# Nanobody changes against a UxaA family hydrolase

The target was a UxaA family hydrolase from Escherichia coli.

Target sequence: MNKTPILKLNNSDDVVIARTELPAGSWLESESMETRDLIPAGHKIALRDIPAGSAVKRYGQIIGFATRDIRQGEHIHVHNLGNRVDTTQHRKT

Starting nanobody, numbered sequentially along the chain: QVQLQESGGGLVQAGGSLRLSCAASGRTFSIYDMGWFRQAPGKEREFVATVEALLGTTVYADFVKGRFTLSRDNAKNMVYLQMNSLKPEDTAVYYCGATDGDIVPGREGFVRYWGQGTQVTVSS

Here is the predicted structure of the unmutated complex.
Amino acid sequence: MNKTPILKLNNSDDVVIARTELPAGSWLESESMETRDLIPAGHKIALRDIPAGSAVKRYGQIIGFATRDIRQGEHIHVHNLGNRVDTTQHRKT
Amino acid sequence: QVQLQESGGGLVQAGGSLRLSCAASGRTFSIYDMGWFRQAPGKEREFVATVEALLGTTVYADFVKGRFTLSRDNAKNMVYLQMNSLKPEDTAVYYCGATDGDIVPGREGFVRYWGQGTQVTVSS
């Protein structure tokens, strides 16, 4: 491992950020884990298993909710992260 | 394939206010994290604020100290930076940035699309 290929922005986060594109199966030494997907540069990687419906944190803040079960090492983006909290009666975003 | 255009810069006296706007073109604006960065003469470009795509959660640089408010209007493909209580040290070119990944403080290289910038000058 030449350089840490991820950024951890807050100790309470559920994600780390890929510094460069990471192929599936990349070993992340600092986190003792492996990526499960291709992770584009600047995108989120799950640090732990996250059950469907759970809040996901980055920068110590909730940024969305898992729309399906997420496994450690998966790419987190719009396919598995959504806005389940919507206070309008007729609209979802 | 996203184009960004800033507006609203100008000259203002210390203690004054400006509202910067960033117009985005593109069908997928709602999935992008949006942010503002600035670059003062002789300094590196620095993070100002970001607004997250899904929940609209905002993160501000520490120097903002509650003076700036970032908002987004997905219906109009607009991002706004309301800048209050301006100080001479806020003088800089302000850049709007966007990415379908994450905007990370201190990591401007993750920004995929940049505007051309708008000058803000705060006189003492």

All structures and binding effects here were computed rather than measured, and could be mistaken.

## 1. P105L

With P105L applied to the binder, predicted binding went down. In the parent, the best design so far, this CDR3 proline lay against target Y59. The leucine candidate could not be placed reliably on the target. Proline restricts the backbone, so it may have helped shape the loop.

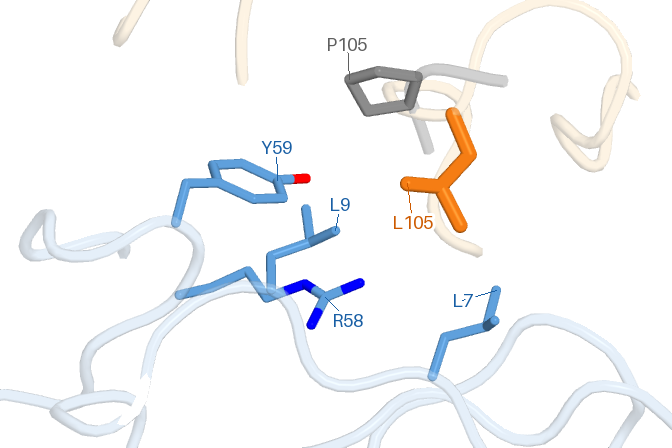
P105L near target L7, L9, R58 and Y59, with the old side chain gray, the new one orange and target residues blue. In every panel, a dashed line is a polar contact in that particular model; a bond that most other predictions lack is treated as absent in the text.

## 2. D102N

Given D102N, predicted binding rose. The CDR3 aspartate had formed salt bridges with target K44 and R58. Asparagine gave these up but hydrogen-bonded to R58 and the backbone of target G42, while keeping the main-chain bond to G42 and the packing on target I17 and K44. Unlike a carboxylate, an amide can donate hydrogen bonds, which may have suited this site. This candidate became the parent.

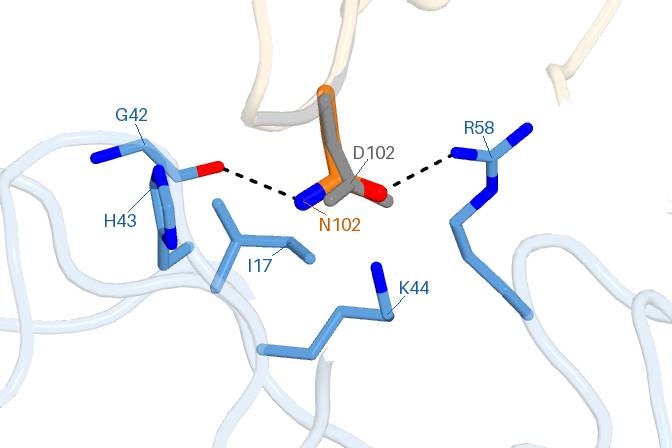
D102N with target I17, G42, H43, K44 and R58.

## 3. L55Y and V59Q

Once L55Y and V59Q were introduced, the modelled interaction weakened sharply. In CDR2, L55 had rested on target I62, I63, G64 and N83, and V59 on target Y59. No dependable pose emerged, and this pairing alone could not show which change was responsible.

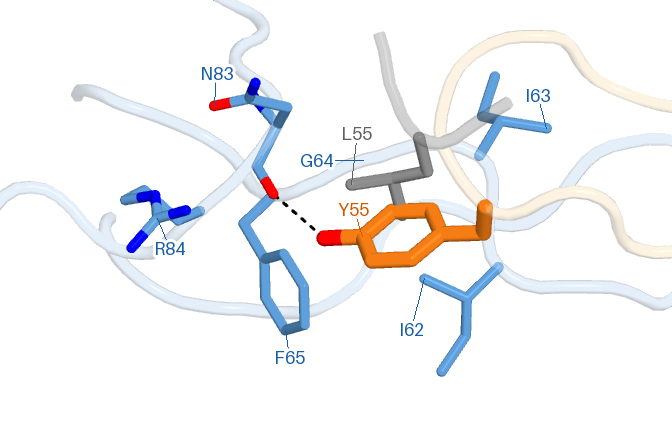
L55Y with target I62, I63, G64, F65, N83 and R84.

## 4. V59Q

For V59Q alone, the predicted effect on binding was unfavorable. Glutamine still touched target Y59, and binder P105 gained contact there too, so the contacts did not explain the decline. A compact, nonpolar valine may simply have suited the aromatic neighbor better.

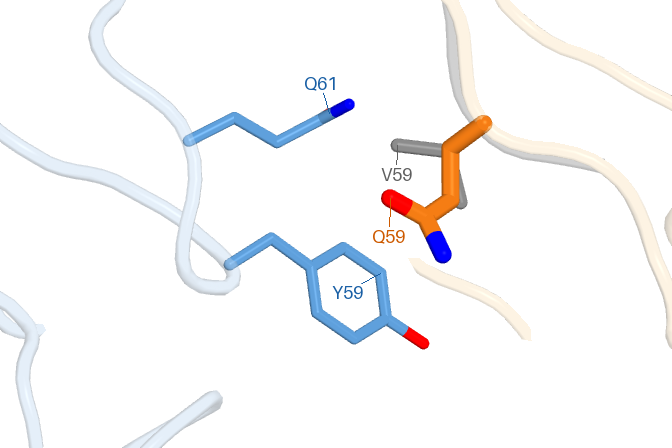
V59Q with target Y59 and Q61.

## 5. L55Y and F110L

The candidate carrying L55Y and F110L was predicted to perform worse than the parent. Tyrosine kept target I62, I63 and G64 but traded N83 for F65, and binder L54 lost target G82. In CDR3, F110 had covered target L7, I17, R19 and G42, whereas leucine reached only G42. New contacts from binder V104 to target L7 and binder N102 to target R58 evidently did not compensate.

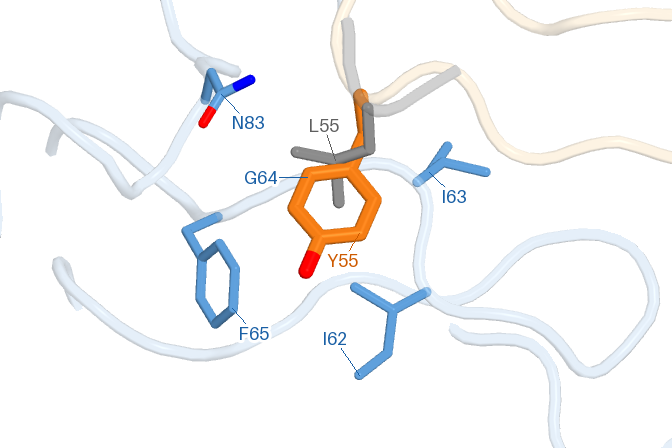
L55Y with target I62, I63, G64, F65 and N83.

## 6. N102Y

When N102Y was applied, predicted binding fell steeply. Asparagine had sat among target I17, G42, K44 and R58, and the tyrosine candidate had no trustworthy pose. The ring was probably too large for a site that accepted both aspartate and asparagine.

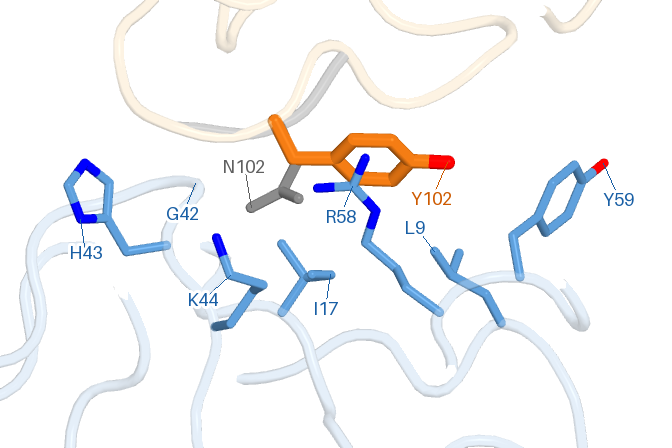
N102Y with target L9, I17, G42, H43, K44, R58 and Y59.

## 7. L55Y

Given L55Y alone, predicted binding dropped far below the parent's. Leucine had packed along target I62 to G64 and N83, but the tyrosine candidate could not be positioned with confidence. Size alone seemed an inadequate explanation, since the ring had found room in candidate 5.

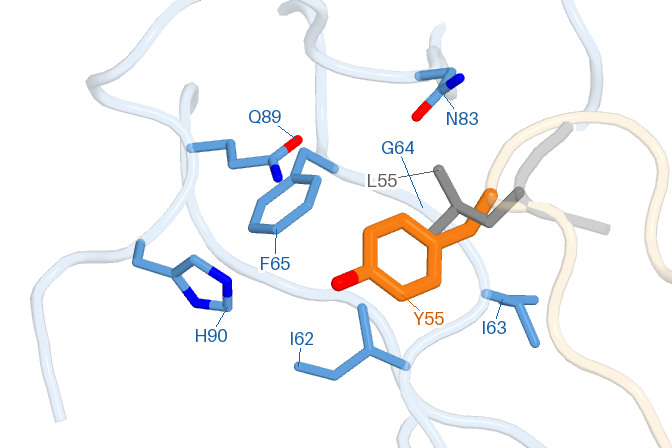
L55Y with target I62, I63, G64, F65, N83, Q89 and H90.

## 8. E52R

Once E52R was introduced, the computed interaction weakened greatly, leaving no reliable pose. The CDR2 glutamate had packed on target I63. Arginine was longer and opposite in charge, so crowding or repulsion from nearby target K44 and R58 was a plausible cause.

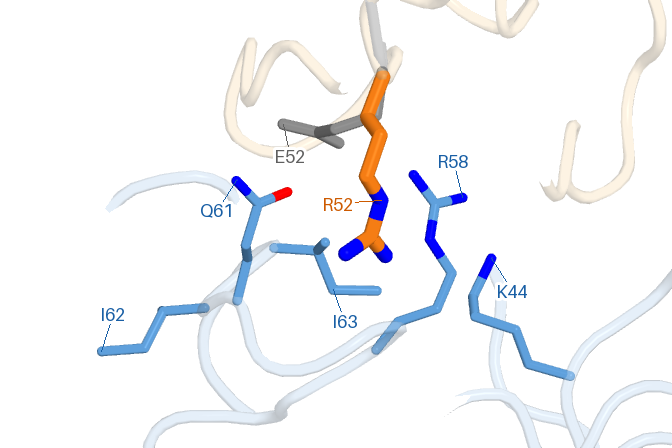
E52R laid onto the parent's pose, with target K44, R58, Q61, I62 and I63.

## 9. D100A and F110Y

For D100A with F110Y, the prediction was strongly unfavorable. In CDR3, the backbone of D100 had hydrogen-bonded to target H77, while F110 lay on target L7, I17, R19 and G42. Without a credible pose, a disturbed loop could not be distinguished from a poorly accommodated hydroxyl.

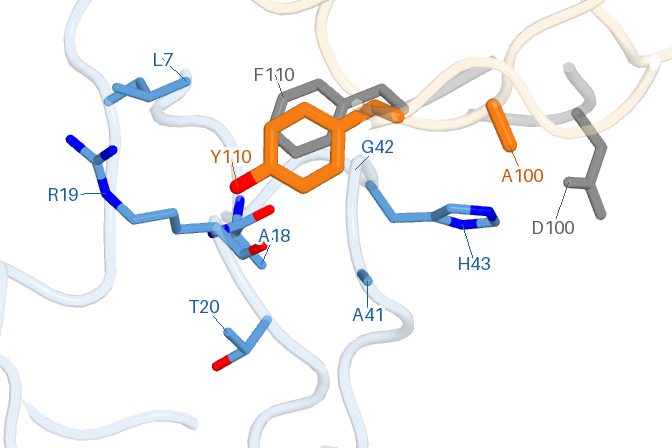
F110Y and D100A laid onto the parent's pose, with target L7, A18, R19, T20, A41, G42 and H43.

## 10. T57D

The T57D candidate performed far worse than the parent in the prediction. Aspartate still touched target Q61, as the CDR2 threonine had, but neighboring binder T58 lost its backbone hydrogen bond to Q61. Replacing a branched, strand-favoring residue with a charged one may have shifted the local backbone.

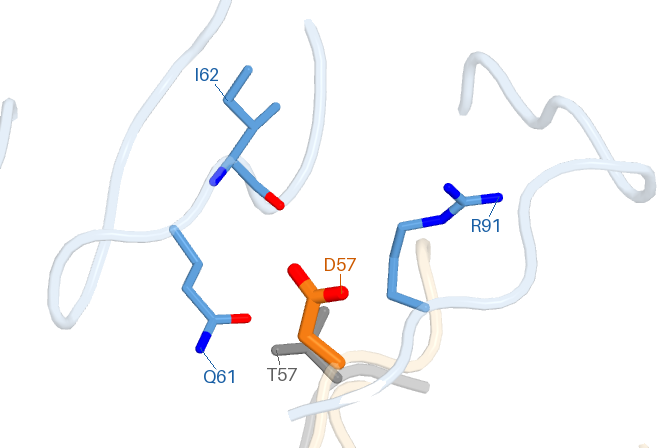
T57D with target Q61, I62 and R91.

## 11. D33E and L55Y

With D33E and L55Y applied, predicted binding went up. In CDR1, glutamate preserved the aspartate's salt bridge to target R58. Tyrosine retained the leucine's partners, target I62, I63, G64 and N83, and added F65, while binder L54 exchanged target G82 for V78.

Since L55Y alone had fared badly, the longer acid may have allowed a seating that suited the ring. D33E was not tested alone, however. Both changes entered the parent.

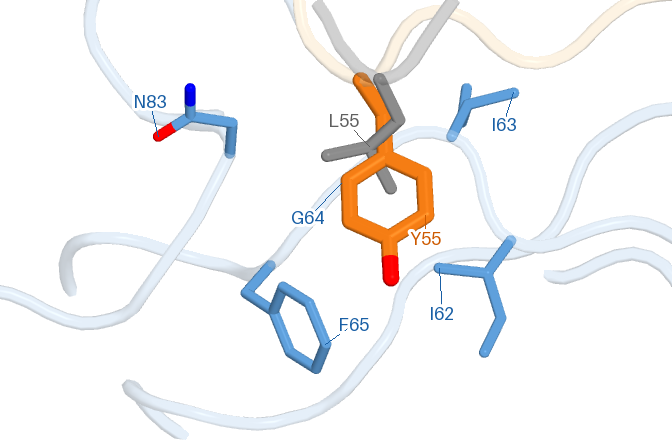
L55Y with target I62, I63, G64, F65 and N83.

## 12. E52Q and Y55L

Given E52Q and Y55L, predicted binding stayed about level. Glutamine kept the packing on target I63 and added a hydrogen bond to its backbone. Leucine lost target F65, binder L54 returned from target V78 to G82, and binder T57 lost a hydrogen bond to the backbone of target I62. Gains and losses may have cancelled, and the parent was kept.

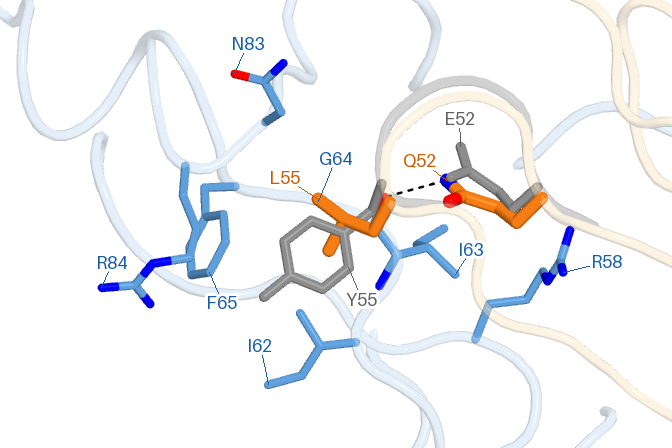
Y55L and E52Q with target R58, I62, I63, G64, F65, N83 and R84.

## 13. Y55L and F110Y

Once Y55L and F110Y were introduced, the modelled interaction weakened. Leucine kept the same partners as Y55, though binder L54 again swapped target V78 for G82. Y110 hydrogen-bonded to the backbone of target R19 but lost I17, and binder V104 lost target L9. The reduced nonpolar packing may have outweighed the new bond, though neither change was isolated.

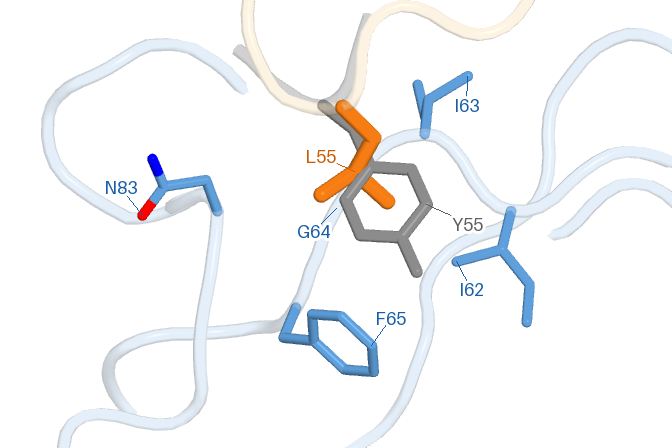
Y55L with target I62, I63, G64, F65 and N83.

## 14. N102D

For N102D, the predicted effect was roughly neutral. Aspartate restored the salt bridges to target K44 and R58 in place of the amide's hydrogen bonds, and the main-chain bond to target G42 persisted. The advantage of asparagine in candidate 2 therefore seemed to depend on the surrounding sequence. The parent kept N102.

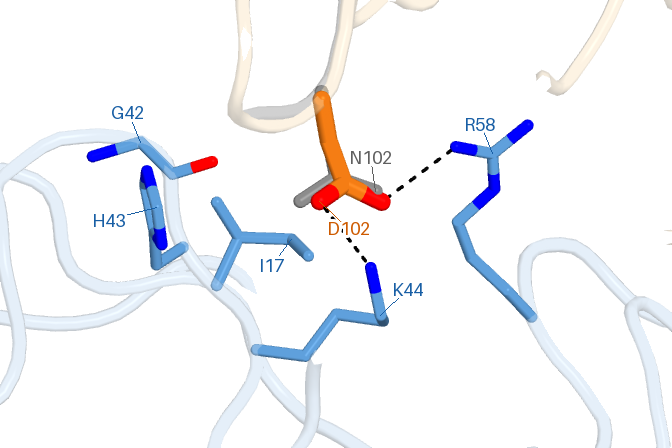
N102D with target I17, G42, H43, K44 and R58.

## 15. F110L

The F110L candidate was predicted to outperform the parent. Leucine gave up target L7, I17 and R19 and touched only G42, while binder V104 gained L7. The smaller side chain may have let CDR3 settle more comfortably, although the contacts alone did not establish why. Candidate 5 had paired this change with Y55 but lacked E33. F110L was carried forward.

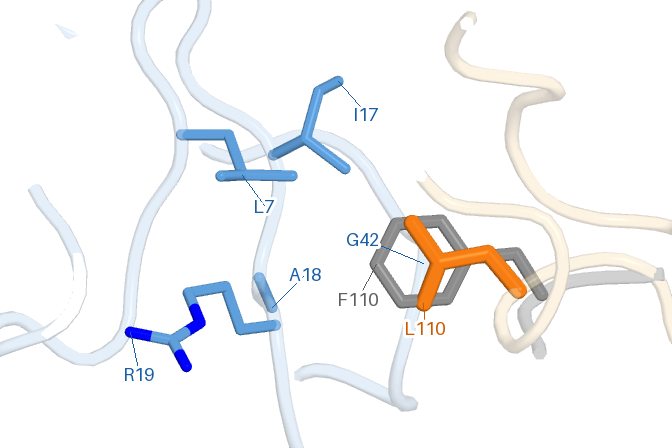
F110L with target L7, I17, A18, R19 and G42.

## 16. R107G

With R107G applied, predicted binding went down. The CDR3 arginine had packed on target L7 while lying near the like charge of target R19. Glycine removed that repulsion but made no lasting contact, and binder V104 also lost L7. Binder P105 gained target Y59 and binder L110 gained target R19, yet the lost packing or added flexibility apparently mattered more.

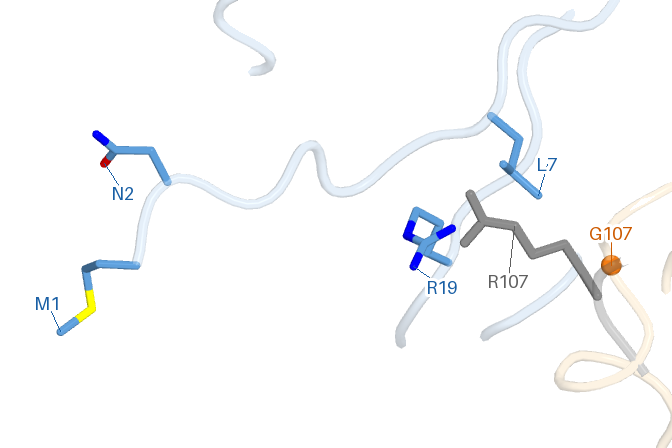
R107G with target M1, N2, L7 and R19.

## 17. E52M and N102D

Given E52M and N102D, predicted binding dropped. Methionine kept target I63 and also touched R58, aspartate regained its salt bridges to target K44 and R58, and binder P105 picked up target Y59. N102D had been about neutral on the previous parent, which cast suspicion, without proof, on a nonpolar methionine beside a charged arginine.

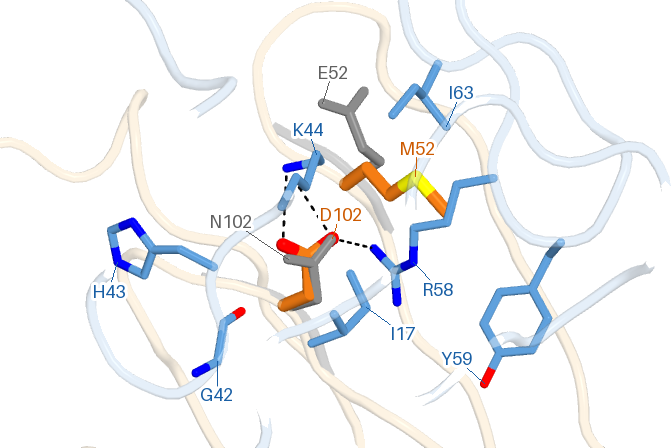
N102D and E52M with target I17, G42, H43, K44, R58, Y59 and I63.

## The resulting design

Candidate 15 was the best overall, combining D33E, L55Y, D102N and F110L. It was predicted to bind far better than the starting nanobody, with a confidently modelled interface.

Final sequence: QVQLQESGGGLVQAGGSLRLSCAASGRTFSIYEMGWFRQAPGKEREFVATVEALYGTTVYADFVKGRFTLSRDNAKNMVYLQMNSLKPEDTAVYYCGATDGNIVPGREGLVRYWGQGTQVTVSS

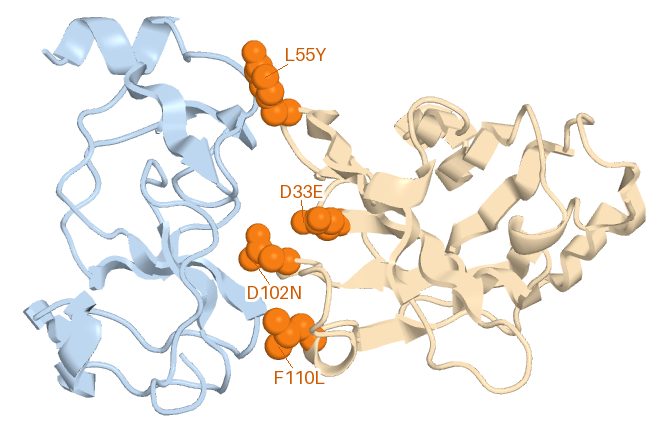
The whole final complex, with the target pale blue, the binder pale orange and side chains that differ from the start as orange spheres.

## What the target wanted from a binder

Around target G42, K44 and R58, the predictions favored small polar residues: asparagine or, in a later parent, aspartate at binder position 102. Binder E33 supplied an acid for R58, though its benefit was seen only together with Y55.

Along target Q61 to F65, they favored Y55 when E33 was present, threonine at 57 and a preserved backbone bond from binder T58. Position 52 did best with glutamate, or with glutamine alongside L55. Binder V59 suited target Y59. Binder I31 and L54 against target V78, and binder D100 against target H77, completed this side but were never varied alone.

At target L7, L9 and I17, the predictions favored nonpolar contact from binder V104 and packing from R107 on L7, in a loop that kept P105 and carried leucine at 110.

They disfavored tyrosine at 102, arginine at 52, aspartate at 57, glutamine at 59, leucine at 105, glycine at 107 and Y55 without E33. M52 and Y110 remained suspect, having been tried only in combinations. Extra contacts did not reliably improve predicted binding, and a change's value could depend on the parent that received it.